The surface our nanobody covers is a stretch of beta strands and neighbouring loops, where tyrosines, a methionine and a phenylalanine lie among charged side chains. It belongs to a putative conserved secreted protein from an unclassified Synechococcus.

Here is the target: MKLTPLLSALLLSAAPVVADDFLYLKCDTKIKYNMISPYPEEGEKDHVIYYEVDLKNKILTDLAYIDETYEVKIENGVIFQTSEDYDEEKMLTETMTTEISFDPPGRIVSRASAKSVDNSFEYTAELRGVCETSNTGYEAE

And here is the starting nanobody: QVQLVETGGGLVQPGGSLRLSCTASGFIFEIHLMTWYRQAPGKQRELVAVINPSGNYTNYTDSVRGRFTISRDNTKNMVYLQMNSLKPEDTAVYYCNVQTPKSWGQGTQVTVSS

Predicted complex (target, then binder):
Amino acid sequence: MKLTPLLSALLLSAAPVVADDFLYLKCDTKIKYNMISPYPEEGEKDHVIYYEVDLKNKILTDLAYIDETYEVKIENGVIFQTSEDYDEEKMLTETMTTEISFDPPGRIVSRASAKSVDNSFEYTAELRGVCETSNTGYEAE
Amino acid sequence: QVQLVETGGGLVQPGGSLRLSCTASGFIFEIHLMTWYRQAPGKQRELVAVINPSGNYTNYTDSVRGRFTISRDNTKNMVYLQMNSLKPEDTAVYYCNVQTPKSWGQGTQVTVSS
Repeated sequence: MKLTPLLSALLLSAAPVVADDFLYLKCDTKIKYNMISPYPEEGEKDHVIYYEVDLKNKILTDLAYIDETYEVKIENGVIFQTSEDYDEEKMLTETMTTEISFDPPGRIVSRASAKSVDNSFEYTAELRGVCETSNTGYEAE
Repeated sequence: QVQLVETGGGLVQPGGSLRLSCTASGFIFEIHLMTWYRQAPGKQRELVAVINPSGNYTNYTDSVRGRFTISRDNTKNMVYLQMNSLKPEDTAVYYCNVQTPKSWGQGTQVTVSS
């Protein structure tokens, strides 16, 4: 856990200058999911995501799942992540796209889908929210 | 890293009961469909029970319908399988599963011995 104690604020006259290598974001989001098959259901949930962005290597990490990293593209202050994976055991295609505005900090939109070849399972989720920069790294729930 | 951990298996006499638990972490549990599967020696893994995200819809394979009950606690990230009126043919390793993000637990052994 990386914390910057408030009592160390007297040393912050040399404020953090790590923006060139790493960026930390806190994103307050709402997820809307839609299970289409096998049993139709829609719902939503509020969700907070903490990201680390390695700006040099273009790697996005969800800090709640630190072993999960994603190569991204960064253009004009926006982070783009896409993936498409096929799970041969389940015969299931998974896709995910994420866009995060960070310069200036702003909107996050992510869309995920999972669909089986035989149409027995189909699920989508859309995440929308607002990100802001953080001086602290990670606070896991 | 998605983790699913099954507990509650054991040895039981025919007609007995067991309750299996699955603890989930590493994903947003309450928005996903959860499934129990089982695999007996020399057989393919088979679906046992399924529960939707809200918990208000469940379904079962025919051989366990009326004897097994799946439930979930979204505040604790837990899925349960209550198994009643157990039969020797229920002997298997039982697995908790989520389809997306895809993951399986290590399983818990249930043995029903006459």

Nothing here rests on a binding measurement; every structure and every effect is a prediction. Residues are numbered sequentially along each chain, not by an antibody scheme, and replacements are always in the binder.

We begin with L33I, in CDR1, where the leucine rests against the target's M35 and P38. This candidate ranks far lower than the start, and it cannot be placed on the target with confidence. Isoleucine is the same size as leucine but branches next to the backbone, so shape probably matters here.

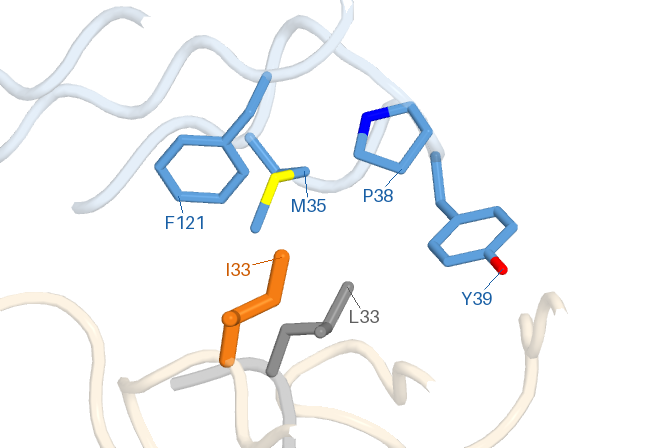
L33I near target M35, P38, Y39 and F121, with the old side chain gray, the new one orange and target residues blue. Dashes in these pictures mark polar contacts in a single prediction; the text follows the consensus of the predictions, so the two can differ.

Next comes I31R/N52S. The binder's I31, in CDR1, touches target Y33 and K45 and makes a backbone hydrogen bond to Y123, while N52, in CDR2, hydrogen-bonds to target E41. Predicted affinity decreases sharply, and no reliable complex emerges. Arginine may be too long and polar for its site, or serine too short to reach E41; we cannot separate the two.

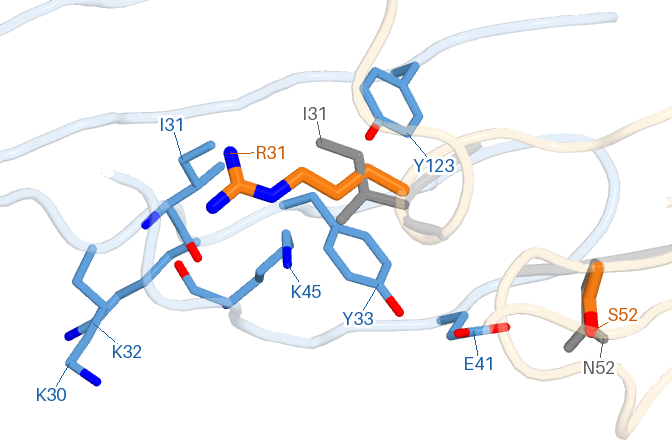
I31R/N52S laid onto the earlier design's pose, near target Y33, E41, K45 and Y123.

Now take I28N. This CDR1 isoleucine lies against target K45 and H47. The candidate is far inferior to the start by the score, and its placement is uncertain. Lysine's carbon chain and histidine's ring face both offer surface for nonpolar packing, which a small amide probably uses poorly.

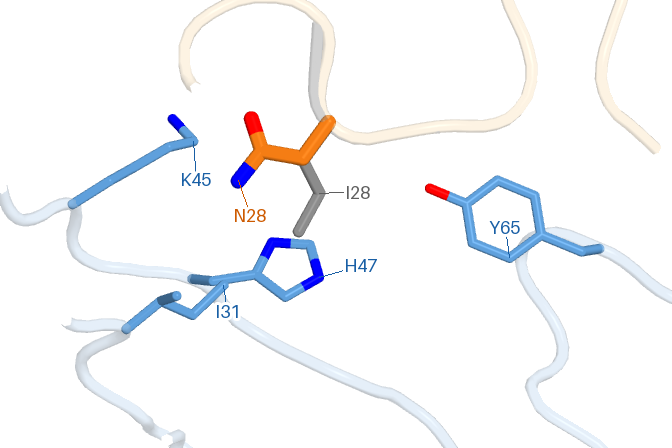
I28N laid onto the earlier design's pose, beside target I31, K45, H47 and Y65.

I28P/Y57R changes the same isoleucine, along with a CDR2 tyrosine that leans on target Y39. It ranks lower than the start. Proline keeps the K45 and H47 contacts and adds the target's I31, and arginine still meets Y39. Elsewhere, binder V2 gains target A64 and Y65, but H32 and T100 leave target Y123, and T100 also leaves F121. That lost aromatic packing may outweigh the gains, though either replacement could be responsible.

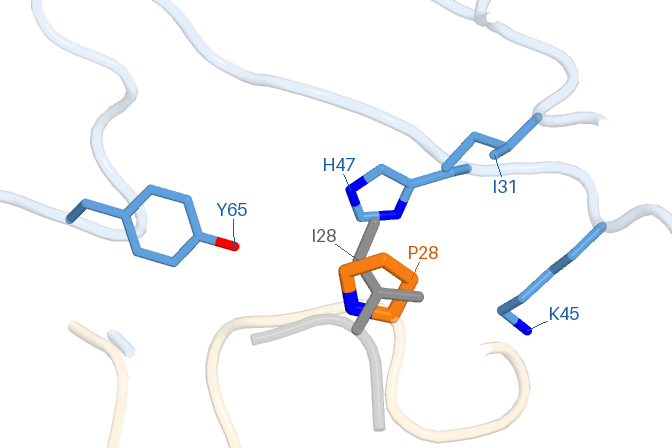
I28P with target I31, K45, H47 and Y65.

With L33W, we put tryptophan where leucine meets target M35 and P38. Predicted affinity decreases greatly from the start, leaving no dependable pose to inspect. Together with L33I, this suggests a site that accepts neither different branching nor extra bulk.

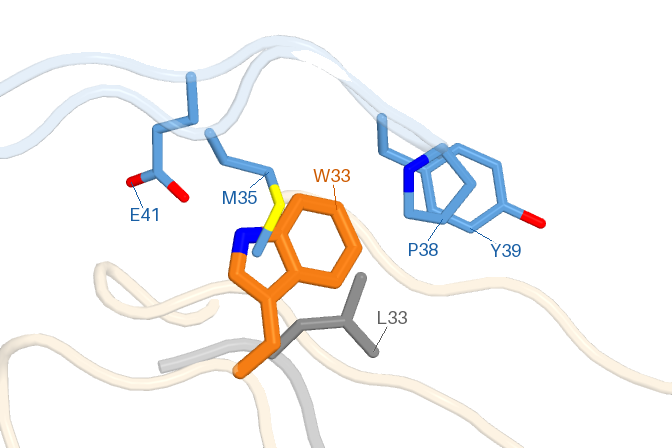
L33W beside target M35, P38, Y39 and E41.

Consider G26F/I28L, both in CDR1. The glycine only grazes target Y65, and the isoleucine, as we know, sits against K45 and H47. This candidate ranks higher than the start and becomes the best design so far. F26 just brushes target Y65 and E68, and L28 contacts target I31 and H47. Between them, the unchanged F27 settles against target H47, I49 and Y65, although contacts with target Y123 and E94 are lost elsewhere. The benefit may come from reseating the loop, and neither replacement can take the credit alone. We carry both forward.

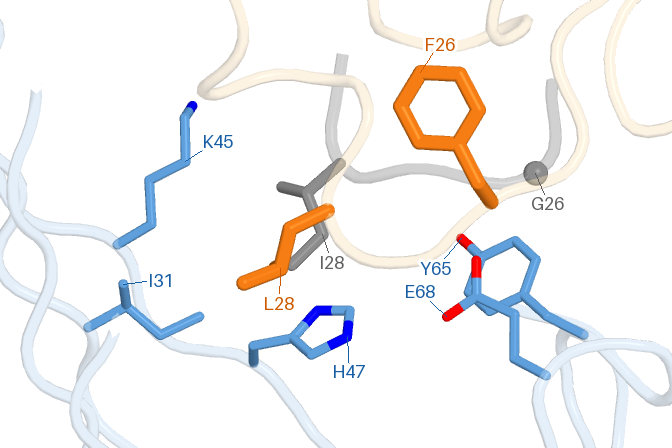
G26F/I28L with target I31, K45, H47, Y65 and E68.

Over in CDR3 we have P101I. The proline nestles against target D85, D87, L92 and E94. Compared with the best design so far, the candidate is inferior by the score. Isoleucine gives up that packing and makes a backbone hydrogen bond to target K90, while binder T100 loses its own. Removing the proline ring probably rearranges the loop, and gains elsewhere, at target Y65 and Y123, apparently fail to compensate.

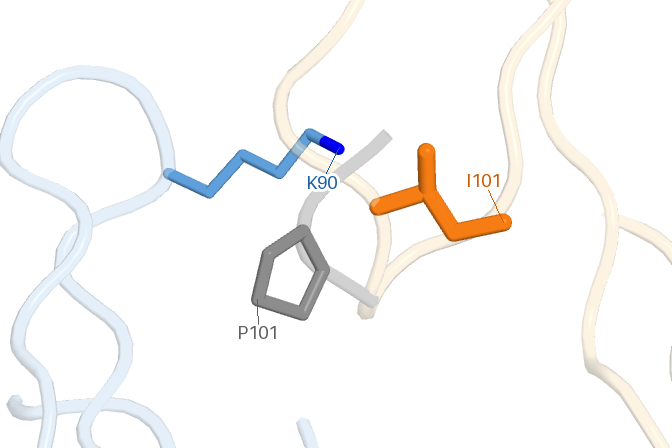
P101I near target K90, with the old binder laid onto the new pose.

What about I31L? In the best design so far, this isoleucine touches target Y33. The candidate ranks far lower, with no trustworthy placement. Only the branch point has moved, so the site may depend on isoleucine's particular shape.

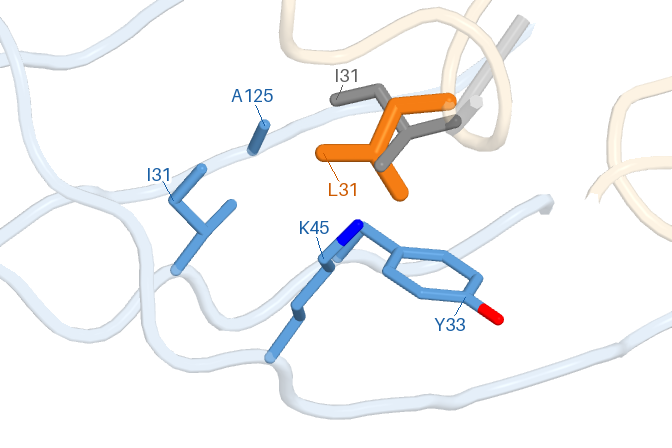
I31L among the target's I31, Y33, K45 and A125.

P101N puts a small polar residue in place of the proline that meets target D85, D87, L92 and E94. Predicted affinity decreases steeply. Asparagine also makes a backbone hydrogen bond to target K90, and binder K102 gains a salt bridge to target D85. However, binder N97 and T100 lose their hydrogen bonds to K90, and F27 leaves target Y65. Those losses beyond the replaced residue may explain the larger penalty.

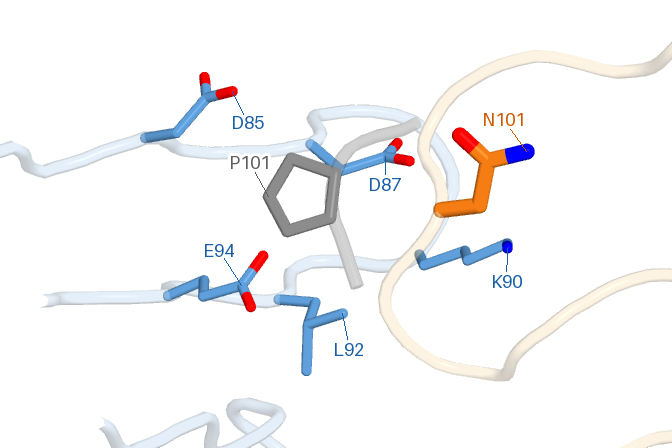
P101N with target D85, D87, K90, L92 and E94.

In F26N/S54R, we replace the phenylalanine that skims target Y65 and E68, and a CDR2 serine that hydrogen-bonds to target E41 through both backbone and side chain. By the score it is far inferior to the best design so far, and its pose is unresolved. Arginine complements glutamate in charge, but it may not fit a geometry built around a short hydroxyl. F26N could also contribute.

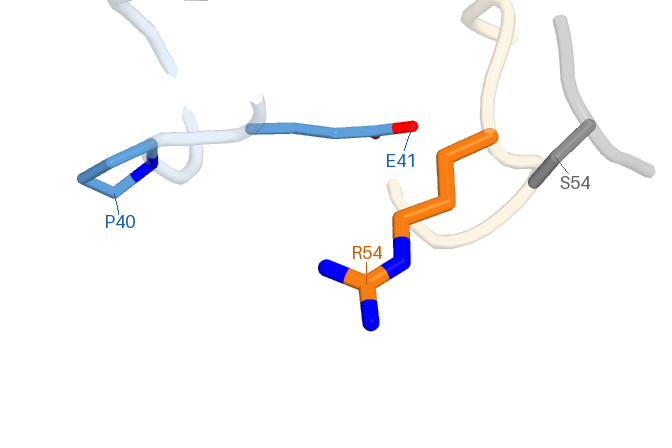
S54R beside target P40 and E41.

E30D shortens a CDR1 side chain that currently lies along target K45. Predicted affinity increases, and D30 joins F26 and L28 in the best design so far. Aspartate keeps the contact and forms a salt bridge with K45. Nearby, binder F26 now rests on target Y65, and binder I31 regains K45 and its backbone hydrogen bond to target Y123, while F27 loses target I49. Glutamate made the same salt bridge in the starting design, so the advantage probably lies in how the shorter acid lets the loop sit.

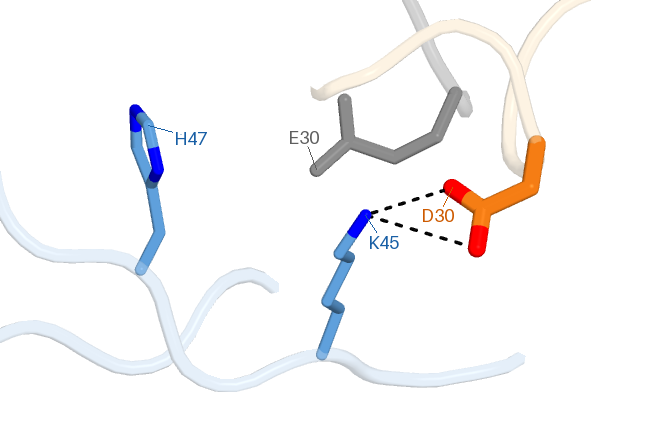
E30D with target K45 and H47.

Then we have L33Y/N97R. The leucine now touches target M35, P38 and F121, and N97, in CDR3, lies against target K90 and hydrogen-bonds to it. The candidate ranks far lower, and no convincing complex is predicted. Tyrosine may crowd the leucine's site, and arginine would bring positive charge toward a lysine. Either could account for the result.

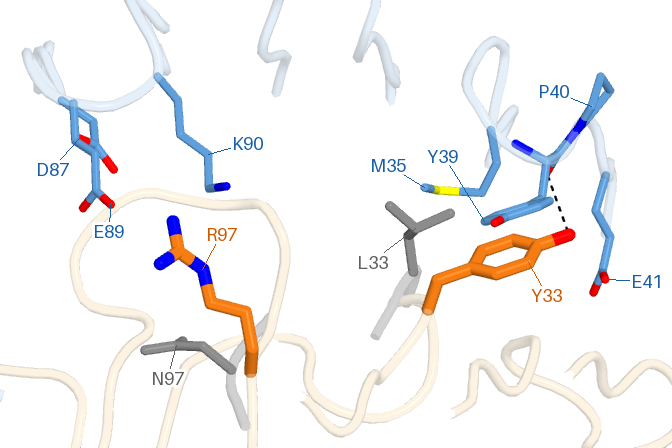
L33Y/N97R near target M35, Y39, E41, D87, E89 and K90.

L28F/L33W turns two leucines into aromatics. The first contacts target I31, K45 and H47, and the second M35, P38 and F121. We see a large decrease in predicted affinity, again without a reliable pose. Since L33W alone was damaging earlier, we learn little about phenylalanine at position 28.

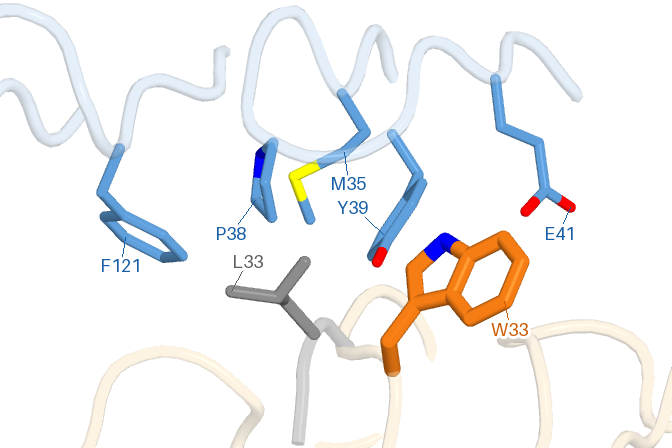
L33W with target M35, P38, Y39, E41 and F121.

Now look at F27Y/I31L. Binder F27 rests on target H47 and A64, with a backbone hydrogen bond to K45; binder I31 touches target Y33 and K45, with a backbone hydrogen bond to Y123. This pair ranks far lower than the best design so far and cannot be positioned with any certainty. I31L alone had a similar effect, so the added hydroxyl at position 27 remains an open question.

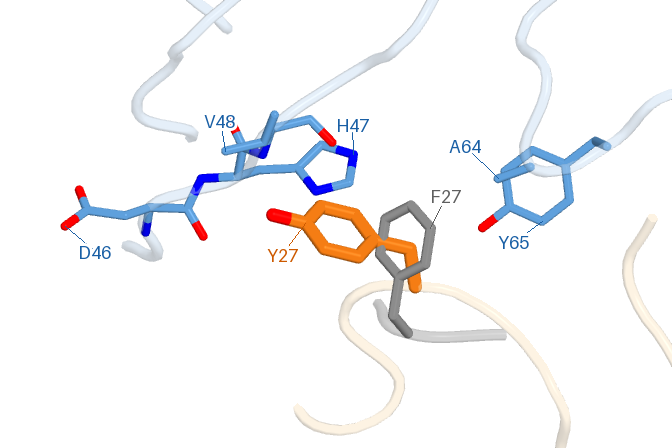
F27Y laid onto the earlier design's pose, near target H47, A64 and Y65.

D30E/I31V lengthens the acid paired with target K45 and trims the isoleucine that meets target Y33, K45 and Y123. The candidate is inferior by the score. Glutamate retains the salt bridge, but valine keeps only Y33, and binder H32 also loses Y123, although F27 regains target I49. Valine shares isoleucine's branching, which may be why the penalty is milder than with leucine. Because the earlier E30D is undone too, we cannot blame valine alone.

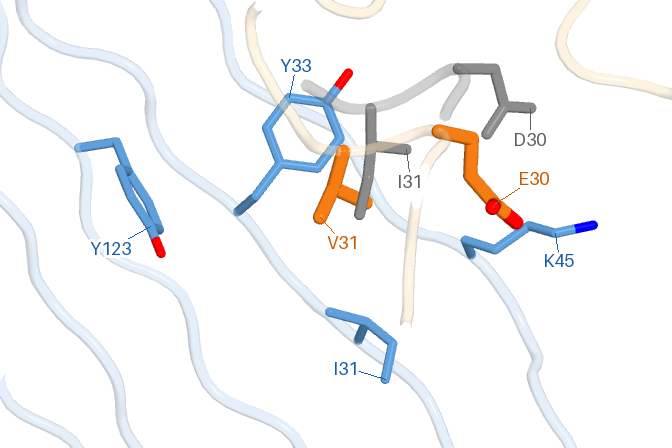
D30E/I31V with the target's I31, Y33, K45 and Y123.

H32F/P101E changes a CDR1 histidine lying against target Y123 and the CDR3 proline, which at this stage touches target D85, D87 and E94. The candidate is superior by the score, and we keep both replacements. Phenylalanine maintains the Y123 contact, perhaps as a better nonpolar partner for that ring. E101 makes a backbone hydrogen bond to target K90, and binder Q99 gains one as T100 loses its own. T100 also reaches target F121, and K102 meets target D85. Isoleucine and asparagine at position 101 made the same backbone bond and ranked lower, so that bond does not explain the gain, and neither replacement is tested alone.

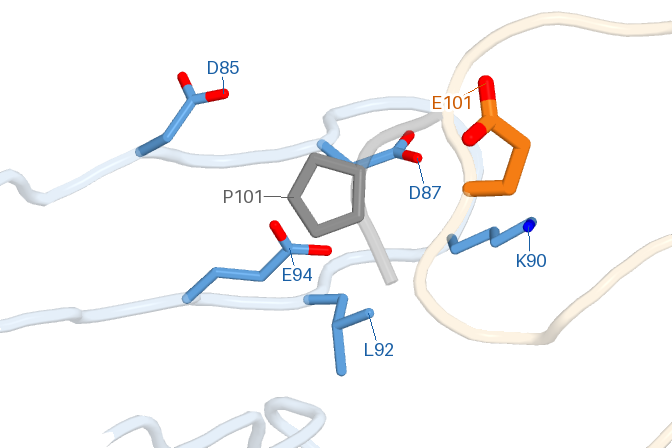
P101E with target D85, D87, K90, L92 and E94.

That gives us the best design overall, G26F/I28L/E30D/H32F/P101E. It ranks far higher than the start, and its interface is predicted with confidence.

Here is its sequence: QVQLVETGGGLVQPGGSLRLSCTASFFLFDIFLMTWYRQAPGKQRELVAVINPSGNYTNYTDSVRGRFTISRDNTKNMVYLQMNSLKPEDTAVYYCNVQTEKSWGQGTQVTVSS

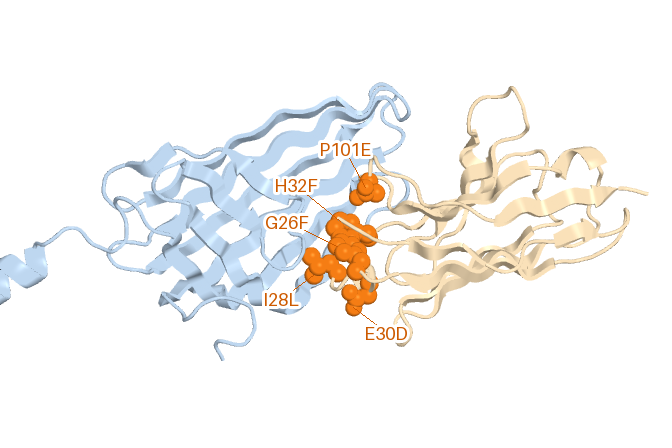
The whole final complex, with the target pale blue, the binder pale orange and side chains that differ from the start as orange spheres.

So what does this target want? The predictions favor a closely fitted, largely nonpolar CDR1: F26 against target Y65, F27 against H47 and A64, L28 against the target's I31, K45 and H47, and F32 against Y123. A short acid at binder position 30 suits target K45. The clearest shape preferences are isoleucine at binder position 31, against target Y33, and leucine at 33, against target M35, P38 and F121.

Beyond CDR1, the favored design keeps small hydrogen-bonding side chains at 52 and 54 for target E41, with P53 against target Y33 and M35, and Y57 against P38 and Y39. Its CDR3 holds target K90 through N97 and backbone hydrogen bonds, covers target F121, and pairs K102 with target D85, while framework R45 and W104 engage target E89.

The predictions argue against swapping leucine and isoleucine at binder positions 31 and 33, a large aromatic at 33, asparagine at 28, and isoleucine or asparagine at 101. Arginine at 31, 54, 57 or 97 appears only in lower-ranked pairs, so that warning is less certain. Likewise, the predictions support F26 together with L28, and F32 together with E101, so those replacements are best kept in their pairs.